# A nanobody against bacterial peptide deformylase

The surface this nanobody covers has a largely hydrophobic pocket with a partly acidic rim, an exposed tryptophan beside a pair of lysines, and an acidic stretch near the C-terminus. It belongs to a bacterial peptide deformylase. Nothing here has been tested at the bench: all structures and effects on binding are model predictions.

Target sequence: MFDLITYPNDILKQKTKDVKKVDKDIRKIVNEMKKIMKRNNGVGLAANQIGLDISIFIAESGNKILTFINPKILKFEGEKVLLEEGCLSLPNIWGKIKRYPKVEVEYLDLFGKKKKIKAQGFLAQIIQHEIDHLNGILFAEKAEKLYKIEEIDKQEALNK

Starting nanobody: EVQLVESGGGLVQTGDSLRLSCAASGSTDGIFVMAWFRQAPGKQRELVARVRVMQRPQYADFAKVRFTISRDTAKQTVYLQMSSLRPEDTAVYYCAVGPSSYDYWGQGTQVTVSS

Modelled complex:
């Protein structure tokens, strides 16, 4: 029974709380997050974007959706590059923001097991974006330039 | 002003693959949306695939299994990987991009798929 939350809403601006125990209820929430992300054509989603004050995000990587519980960036690598971002919770804007091309991230998986990965490219960008969400930071606060999205869609025979 | 140059078209056999490229050059505020369209002789131009900033690609029904749109931000290039080509895929393929809508269009590249 969760739905996407859009700005303004206080939960988007507050730091989330760590998950104490990864259990069946957490896995159920993650399944709901996956449905909401897909329904909204997103590539990443943080739990506070659906009204849950918990430190979980999900992200697409190839044909898979990765789950990051209590994530922490251990290391940023390379020089920041100017990238383009949008956000499901800010549906009418997009912008340019500097992100690191590589990050090392520590997190818990869906069984509570500690994991560490090195991410680069688009996944590294998504991870930084979603961890910002978990810290109550919207990309628009960090963007060097913001743009308004105009209506470009005519309803066409496109599948999601 | 942005200029788009498509490449990668050609004559191929049924079942073959092609990769179309669309290189963007010139002054740009950034690209919110990128798309490939196609137009077969005597038919209206139709959307093939579209991707918006930080969103999943969207595909026409005929394309969603066989085609993949992607972007190389460093090269300012948009790709359409086409697999399992069929004669009905024969068309001029156009790239369209823009900071808010489809503001810029390429001249098109011909794809011809023979039996």
């Amino acid at each position: 029974m969760f739905d996407l939350i859009t700005y303004p809403n206080d939960i988007l601006k507050q730091k989330t709380k760590d998950v104490k125990k990864v259990d069946k209820d957490i896995r159920k929430i993650v399944n709901e997050m996956k449905k909401i992300m897909k329904r909204n054509n997103g590539v990443g989603l943080a739990a506070n974007q659906i009204g849950l004050d918990i430190s979980i995000f999900i992200a697409e990587s190839g044909n898979k959706i990765l789950t990051f519980i209590n994530p922490k960036i251990l290391k940023f690598e390379g020089e920041k590059v100017l990238l383009e971002e949008g956000c499901l919770s800010l549906p009418n804007i997009w912008g340019k923001i500097k992100r690191y091309p590589k990050v090392e991230v520590e997190y818990l998986d869906l069984f509570g097991k500690k994991k560490k990965i090195k991410a680069q490219g688009f996944l590294a960008q998504i991870i930084q974006h979603e961890i910002d969400h978990l810290n109550g930071i919207l990309f628009a606060e960090k963007a060097e330039k913001l743009y308004k999205i105009e209506e470009i869609d005519k309803q066409e025979a496109l599948n999601k | 002003e942005v200029q788009l140059v498509e490449s990668g078209g050609g004559l191929v056999q049924t079942g073959d693959s092609l990769r179309l490229s669309c290189a963007a050059s010139g002054s740009t505020d950034g690209i919110f949306v990128m798309a490939w369209f196609r137009q077969a002789p005597g038919k209206q131009r139709e959307l093939v695939a579209r991707v918006r900033v930080m969103q999943r690609p969207q595909y026409a029904d005929f394309a969603k299994v066989r085609f993949t749109i992607s972007r190389d931000t460093a090269k300012q290039t948009v790709y359409l990987q086409m697999s399992s080509l069929r004669p009905e895929d024969t068309a001029v393929y156009y790239c369209a991009v823009g900071p808010s809508s489809y503001d810029y269009w390429g001249q098109g590249t011909q794809v011809t798929v023979s039996s």

Numbering runs sequentially along each chain, without an antibody scheme. Initially, the binder's CDR1 lies by target Trp94, Lys145 and Tyr147, CDR2 places Met54 in the pocket, and CDR3 runs beside target Glu150 and Ile152. Each step is compared with the current lead, the best design up to that point. Mutations are always in the binder.

## CDR1 and CDR3

Step 1, Ile31→Asn, is predicted to destabilize the complex. Isoleucine grazes target Glu84 and Trp94, whereas asparagine only brushes Glu84. Binder Asp29, Met54 and Gln58 also lose contacts, so a hydrophobic side chain here may help seat the loops.

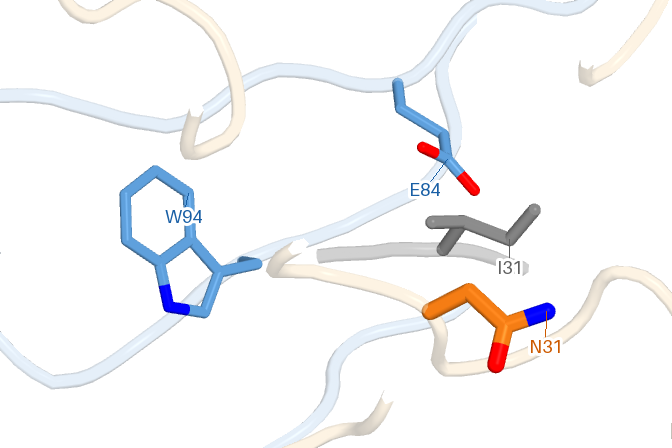
Ile31→Asn near target Glu84 and Trp94, with the old side chain in gray, the new one in orange and target residues in blue. In every panel, a dashed line is a polar contact in that particular model; the text goes by what most predictions agree on, which may be fewer bonds.

Step 2, Asp103→Asn, is predicted to stabilize the complex and enters the current lead. Neither residue touches the target steadily. Binder Asp29 trades a backbone hydrogen bond for a salt bridge with target Lys96, while Met54 and Pro99 lose contacts. These changes offer no clear explanation, though shedding negative charge may suit the acidic surface.

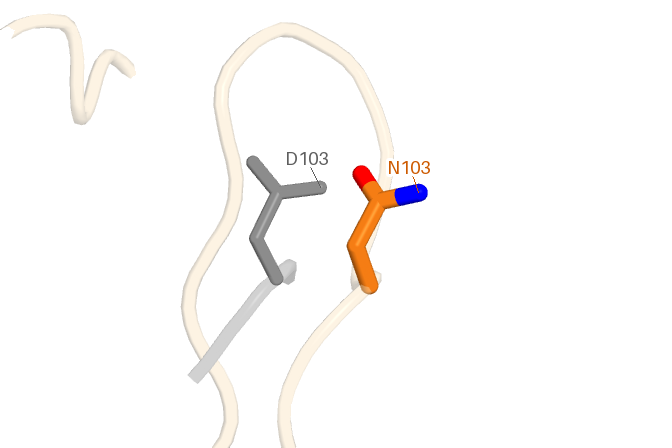
Asp103→Asn, with no target residue close enough to draw.

With Phe32→Ala + Arg50→Leu + Tyr59→Leu + Ser101→Phe in step 3, the modelled interface deteriorates sharply. Ala32 keeps target Trp94 but loses Ile149, Leu50 gives up arginine's contact with Glu156, and position 59 stays clear of the target. Phe101 reaches target Ile152, but the binder moves, and no single mutation can be blamed.

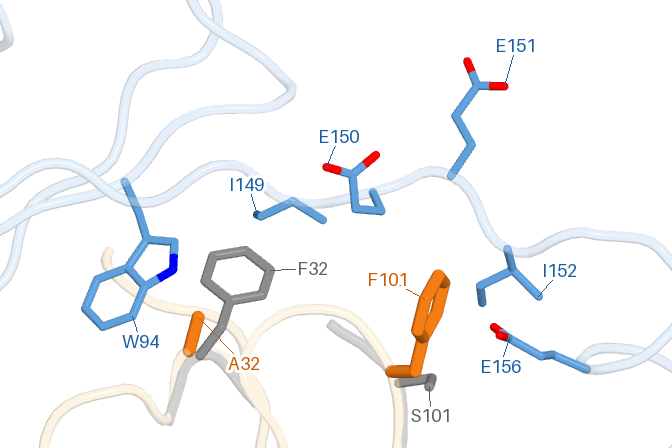
Ser101→Phe and Phe32→Ala, with target Trp94, Ile149 and Ile152.

The step 4 variant, Gly30→Ile + Ser101→Leu, is predicted to bind more weakly. Ile30 only skims target Trp94 and Tyr147, as glycine does. Leu101 rests against target Ile152, but binder Asp29 loses its hydrogen bond to Tyr147. The added hydrophobic bulk apparently buys too little.

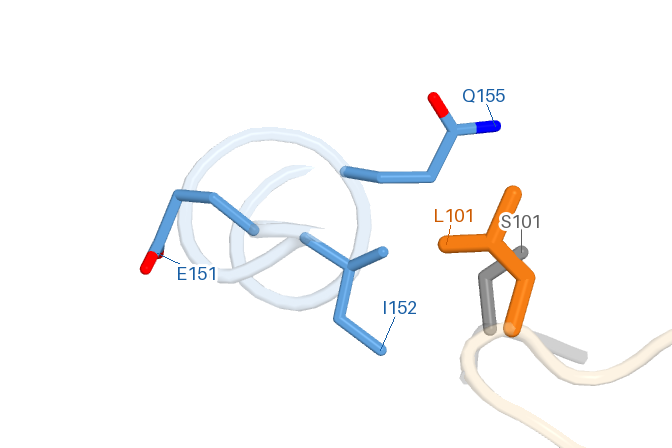
Ser101→Leu beside target Glu151, Ile152 and Gln155.

## CDR2, the pocket and its rim

Step 5, Arg52→Lys + Met54→Trp + Gln55→Gly + Gln58→Glu, is computed to be unfavorable. Relative to methionine, Trp54 adds target Val43, Gln125 and a hydrogen bond to the Gly86 backbone, while losing His129. Lys52 drops arginine's salt bridge to target Glu156, Glu58 leaves Asn41, and Gly55 changes little. Losses outside the pocket may outweigh any gain inside.

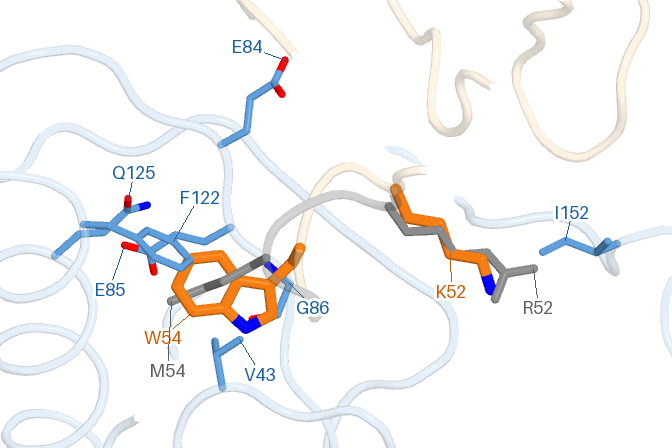
Met54→Trp and Arg52→Lys, with target Val43, Gly86, Phe122 and Ile152.

In step 6, Arg52→Thr + Gln58→Ser is predicted to destabilize the complex severely. The shorter side chains lose the salt bridge to target Glu156 and the contact with Asn41, and new contacts from binder Phe32 and Arg56 do not compensate. The same positions change in step 5, suggesting that at least one needs its original side chain.

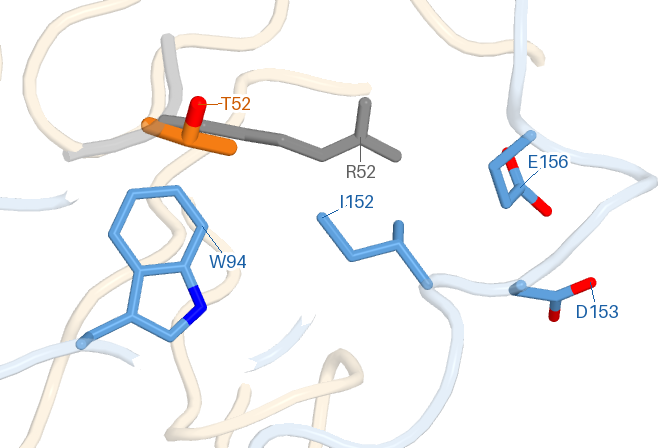
Arg52→Thr, with target Trp94, Ile152, Asp153 and Glu156.

Pro57→His, step 7, is predicted to bind more weakly. Neither residue holds a target contact, yet the binder repositions: Phe32 gains target Tyr147, Met54 loses Ile126, and Gln58 loses Asn41. Proline's rigid ring probably helps shape CDR2.

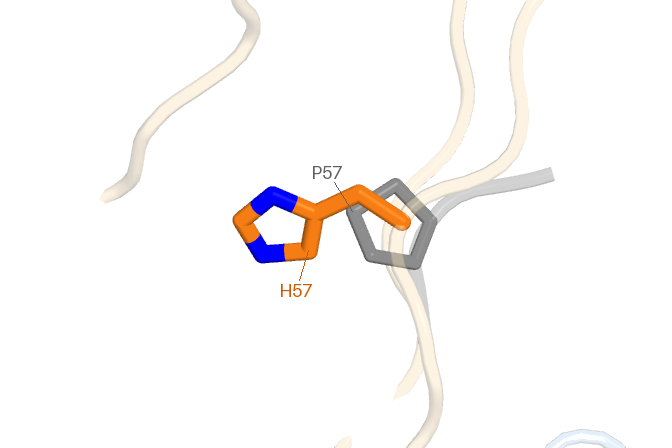
Pro57→His, with no target residue within drawing range.

## Across the three loops

Step 8 introduces Phe32→Tyr + Ser100→Gly, and the modelled interface improves, so both join the current lead. Tyr32 retains the packing against target Trp94 and Ile149. Gly100 gives up serine's hydrogen bond to the target Glu150 backbone, but binder Pro99 now lies against Glu150 and bonds to it backbone to backbone. Glycine may let CDR3 settle closer, though neither mutation is tested alone.

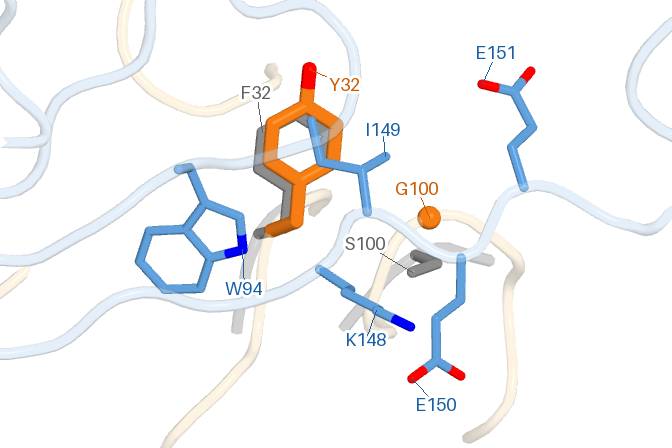
Ser100→Gly and Phe32→Tyr, with target Trp94, Ile149 and Glu150.

Step 9, Asp29→Trp + Gln55→Phe + Gln58→Leu + Ser101→Lys, is computed to be strongly unfavorable. Trp29 still touches target Tyr147 but forfeits the hydrogen bond to it and the salt bridges to Lys96 and Lys145. Leu58 leaves target Asn41, and Lys101 loses serine's backbone bond to Glu150. The binder moves, and new contacts, such as Phe55 with target Leu88, seem a poor exchange for these polar anchors.

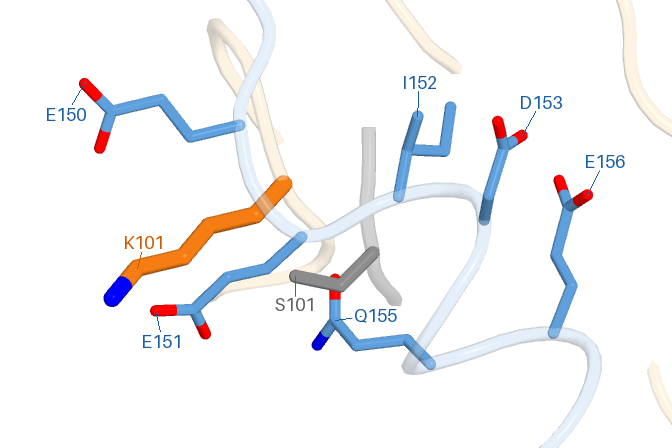
Ser101→Lys among target Glu150, Asp153, Gln155 and Glu156.

The step 10 variant, Gly30→Asp + Ile31→Leu + Met54→Trp + Pro99→Arg, is predicted to bind more tightly and becomes the current lead. Trp54 keeps methionine's pocket contacts, His129 included, and adds target Val43, Gln125 and the Gly86 backbone hydrogen bond. Arg99 preserves the backbone bond to target Glu150 and adds a salt bridge. Asp30 takes over packing against target Tyr147 from Asp29, while Leu31 stays peripheral. Credit cannot be divided, but the contrast with step 5 shows that a mutation's companions matter.

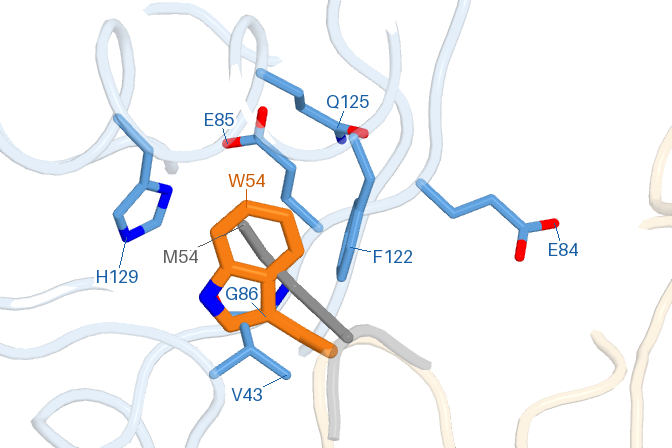
Met54→Trp among target Val43, Gly86, Phe122, Gln125 and His129.

Under Arg50→Lys + Val53→Leu + Trp54→Phe + Arg56→Val in step 11, the modelled interface deteriorates greatly. The binder reseats, with Leu53 and Phe54 making backbone bonds along target Gly86 to Leu88, and Lys50 pairing with Asp153. However, Leu53 abandons valine's contacts with target Glu84, Glu85 and Trp94, and Val56 loses arginine's hold on Asn41, Gly42 and Glu60. Pocket contacts probably cannot replace this grip on the rim.

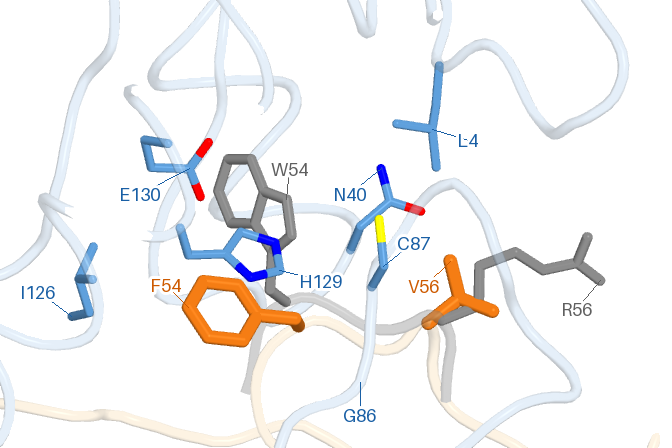
Trp54→Phe and Arg56→Val near target Asn40, Gly86, Cys87 and His129, with the old binder laid onto the new pose.

## CDR3 and the acidic stretch

Step 12, Arg50→Ile + Tyr59→Ile + Ser101→Ala + Tyr102→His, is predicted to destabilize the complex markedly. Ala101 loses serine's hydrogen bonds to the backbone of target Glu151 and Asp153, and His102 loses tyrosine's contact with Glu156. Positions 50 and 59 contribute little direct contact before or after. Binder Arg99 also lets go of target Glu150, so a loosened CDR3 is a likely cause, despite new contacts with Asp153.

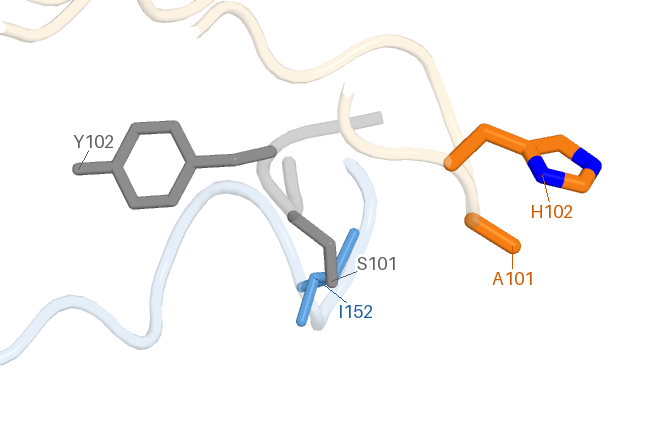
Ser101→Ala and Tyr102→His near target Ile152, with the old binder laid onto the new pose.

In step 13, Arg99→Asn + Ser101→Arg leaves predicted binding about the same, and the current lead stays. Asn99 loses the salt bridge to target Glu150 but keeps the backbone bond and adds hydrogen bonds to Trp94 and the Lys148 backbone. Arg101 pairs with target Glu156, while binder Asn103 loses its hydrogen bond to Glu150. The gains and losses appear to cancel.

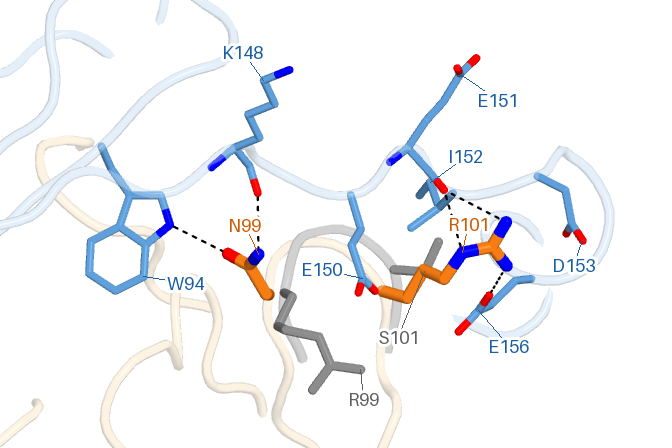
Ser101→Arg and Arg99→Asn, with target Trp94, Lys148, Glu150 and Glu156.

Ser101→Gly alone, step 14, is computed to be roughly neutral and is not carried forward. Serine's hydrogen bonds to target Glu151 and Asp153 give way to glancing contacts. They therefore seem dispensable, and probably do not by themselves explain step 12.

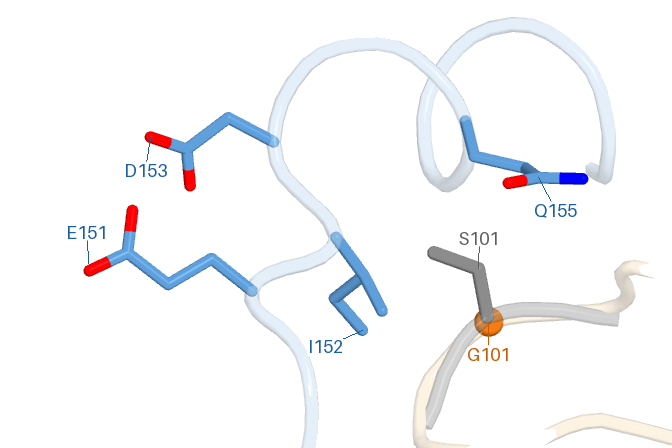
Ser101→Gly beside target Glu151, Ile152 and Asp153.

Step 15, Asp29→Leu + Trp54→Phe + Ser101→Gly + Tyr102→Asp, is predicted to bind far more weakly. Leu29 cannot form salt bridges with the target lysines, Phe54 stays in the pocket without the Gly86 hydrogen bond, and Asp102 loses target Glu156, which it may repel. The binder moves, and Arg99 again releases target Glu150. Since Gly101 alone is tolerated, suspicion falls on the other mutations.

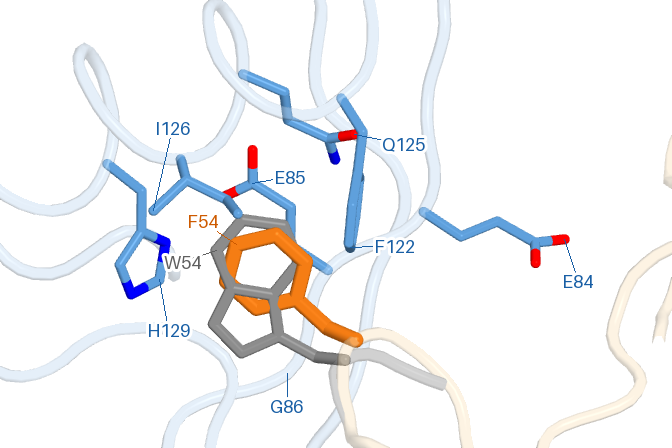
Trp54→Phe among target Gly86, Phe122, Ile126 and His129.

Step 16, Arg52→Asn + Gly100→Thr, is computed to be strongly unfavorable, and the model cannot place the binder reliably. In the current lead, Arg52 only grazes target Ile152 and Gly100 skims Ile149 to Ile152. Threonine might crowd that stretch, or arginine's charge might matter, but there are no trustworthy new contacts to settle it.

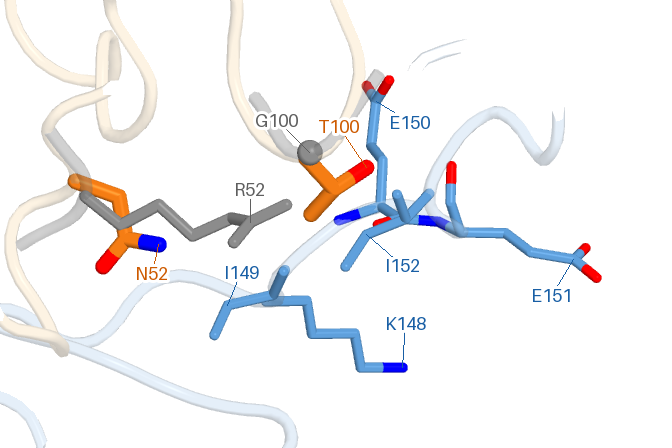
Gly100→Thr and Arg52→Asn near target Lys148 to Ile152, with the variant laid onto the earlier design's pose.

## The assembled interface

The best design overall comes from step 10 and carries Gly30→Asp + Ile31→Leu + Phe32→Tyr + Met54→Trp + Pro99→Arg + Ser100→Gly + Asp103→Asn. It is predicted to bind far more tightly than the starting nanobody, with a confidently modelled interface.

Final nanobody: EVQLVESGGGLVQTGDSLRLSCAASGSTDDLYVMAWFRQAPGKQRELVARVRVWQRPQYADFAKVRFTISRDTAKQTVYLQMSSLRPEDTAVYYCAVGRGSYNYWGQGTQVTVSS

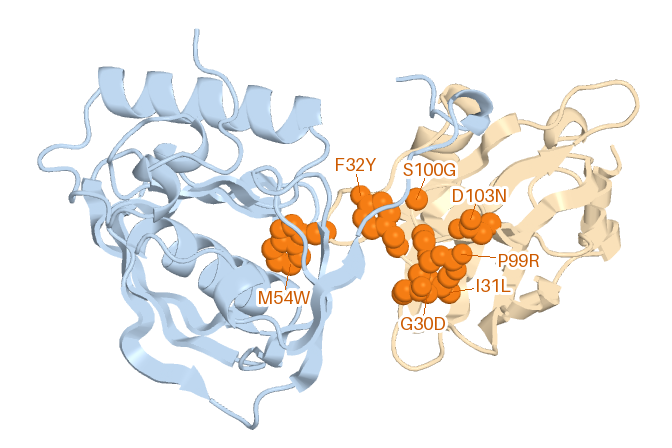
The final complex, with the target in pale blue, the binder in pale orange and side chains that differ from the start as orange spheres.

## What this target wants

In the pocket, the predictions favor a large hydrophobic residue at binder position 54, with tryptophan also donating a hydrogen bond to target Gly86. Around it, they favor keeping Val53 against target Glu84 and Glu85, Arg56 paired with Glu60, and Gln58 against Asn41, with Pro57 supporting the loop. Framework Arg71 pairs with target Glu84 but is never varied.

In CDR1, they favor an acid at 29 for target Lys96 and Lys145, a hydrophobic residue at 31, and an aromatic ring at 32 against Trp94 and Ile149. In CDR3, they favor a backbone bond from position 99 to target Glu150, glycine at 100, tyrosine at 102 against Glu156, and neutral asparagine at 103. Position 101 tolerates glycine, or arginine alongside Asn99.

The predictions argue against trading charged or polar anchors for hydrophobic bulk, and against replacing Arg50, Arg52 or Gln58. Most of this evidence comes from combined mutations, so the individual preferences remain inferences.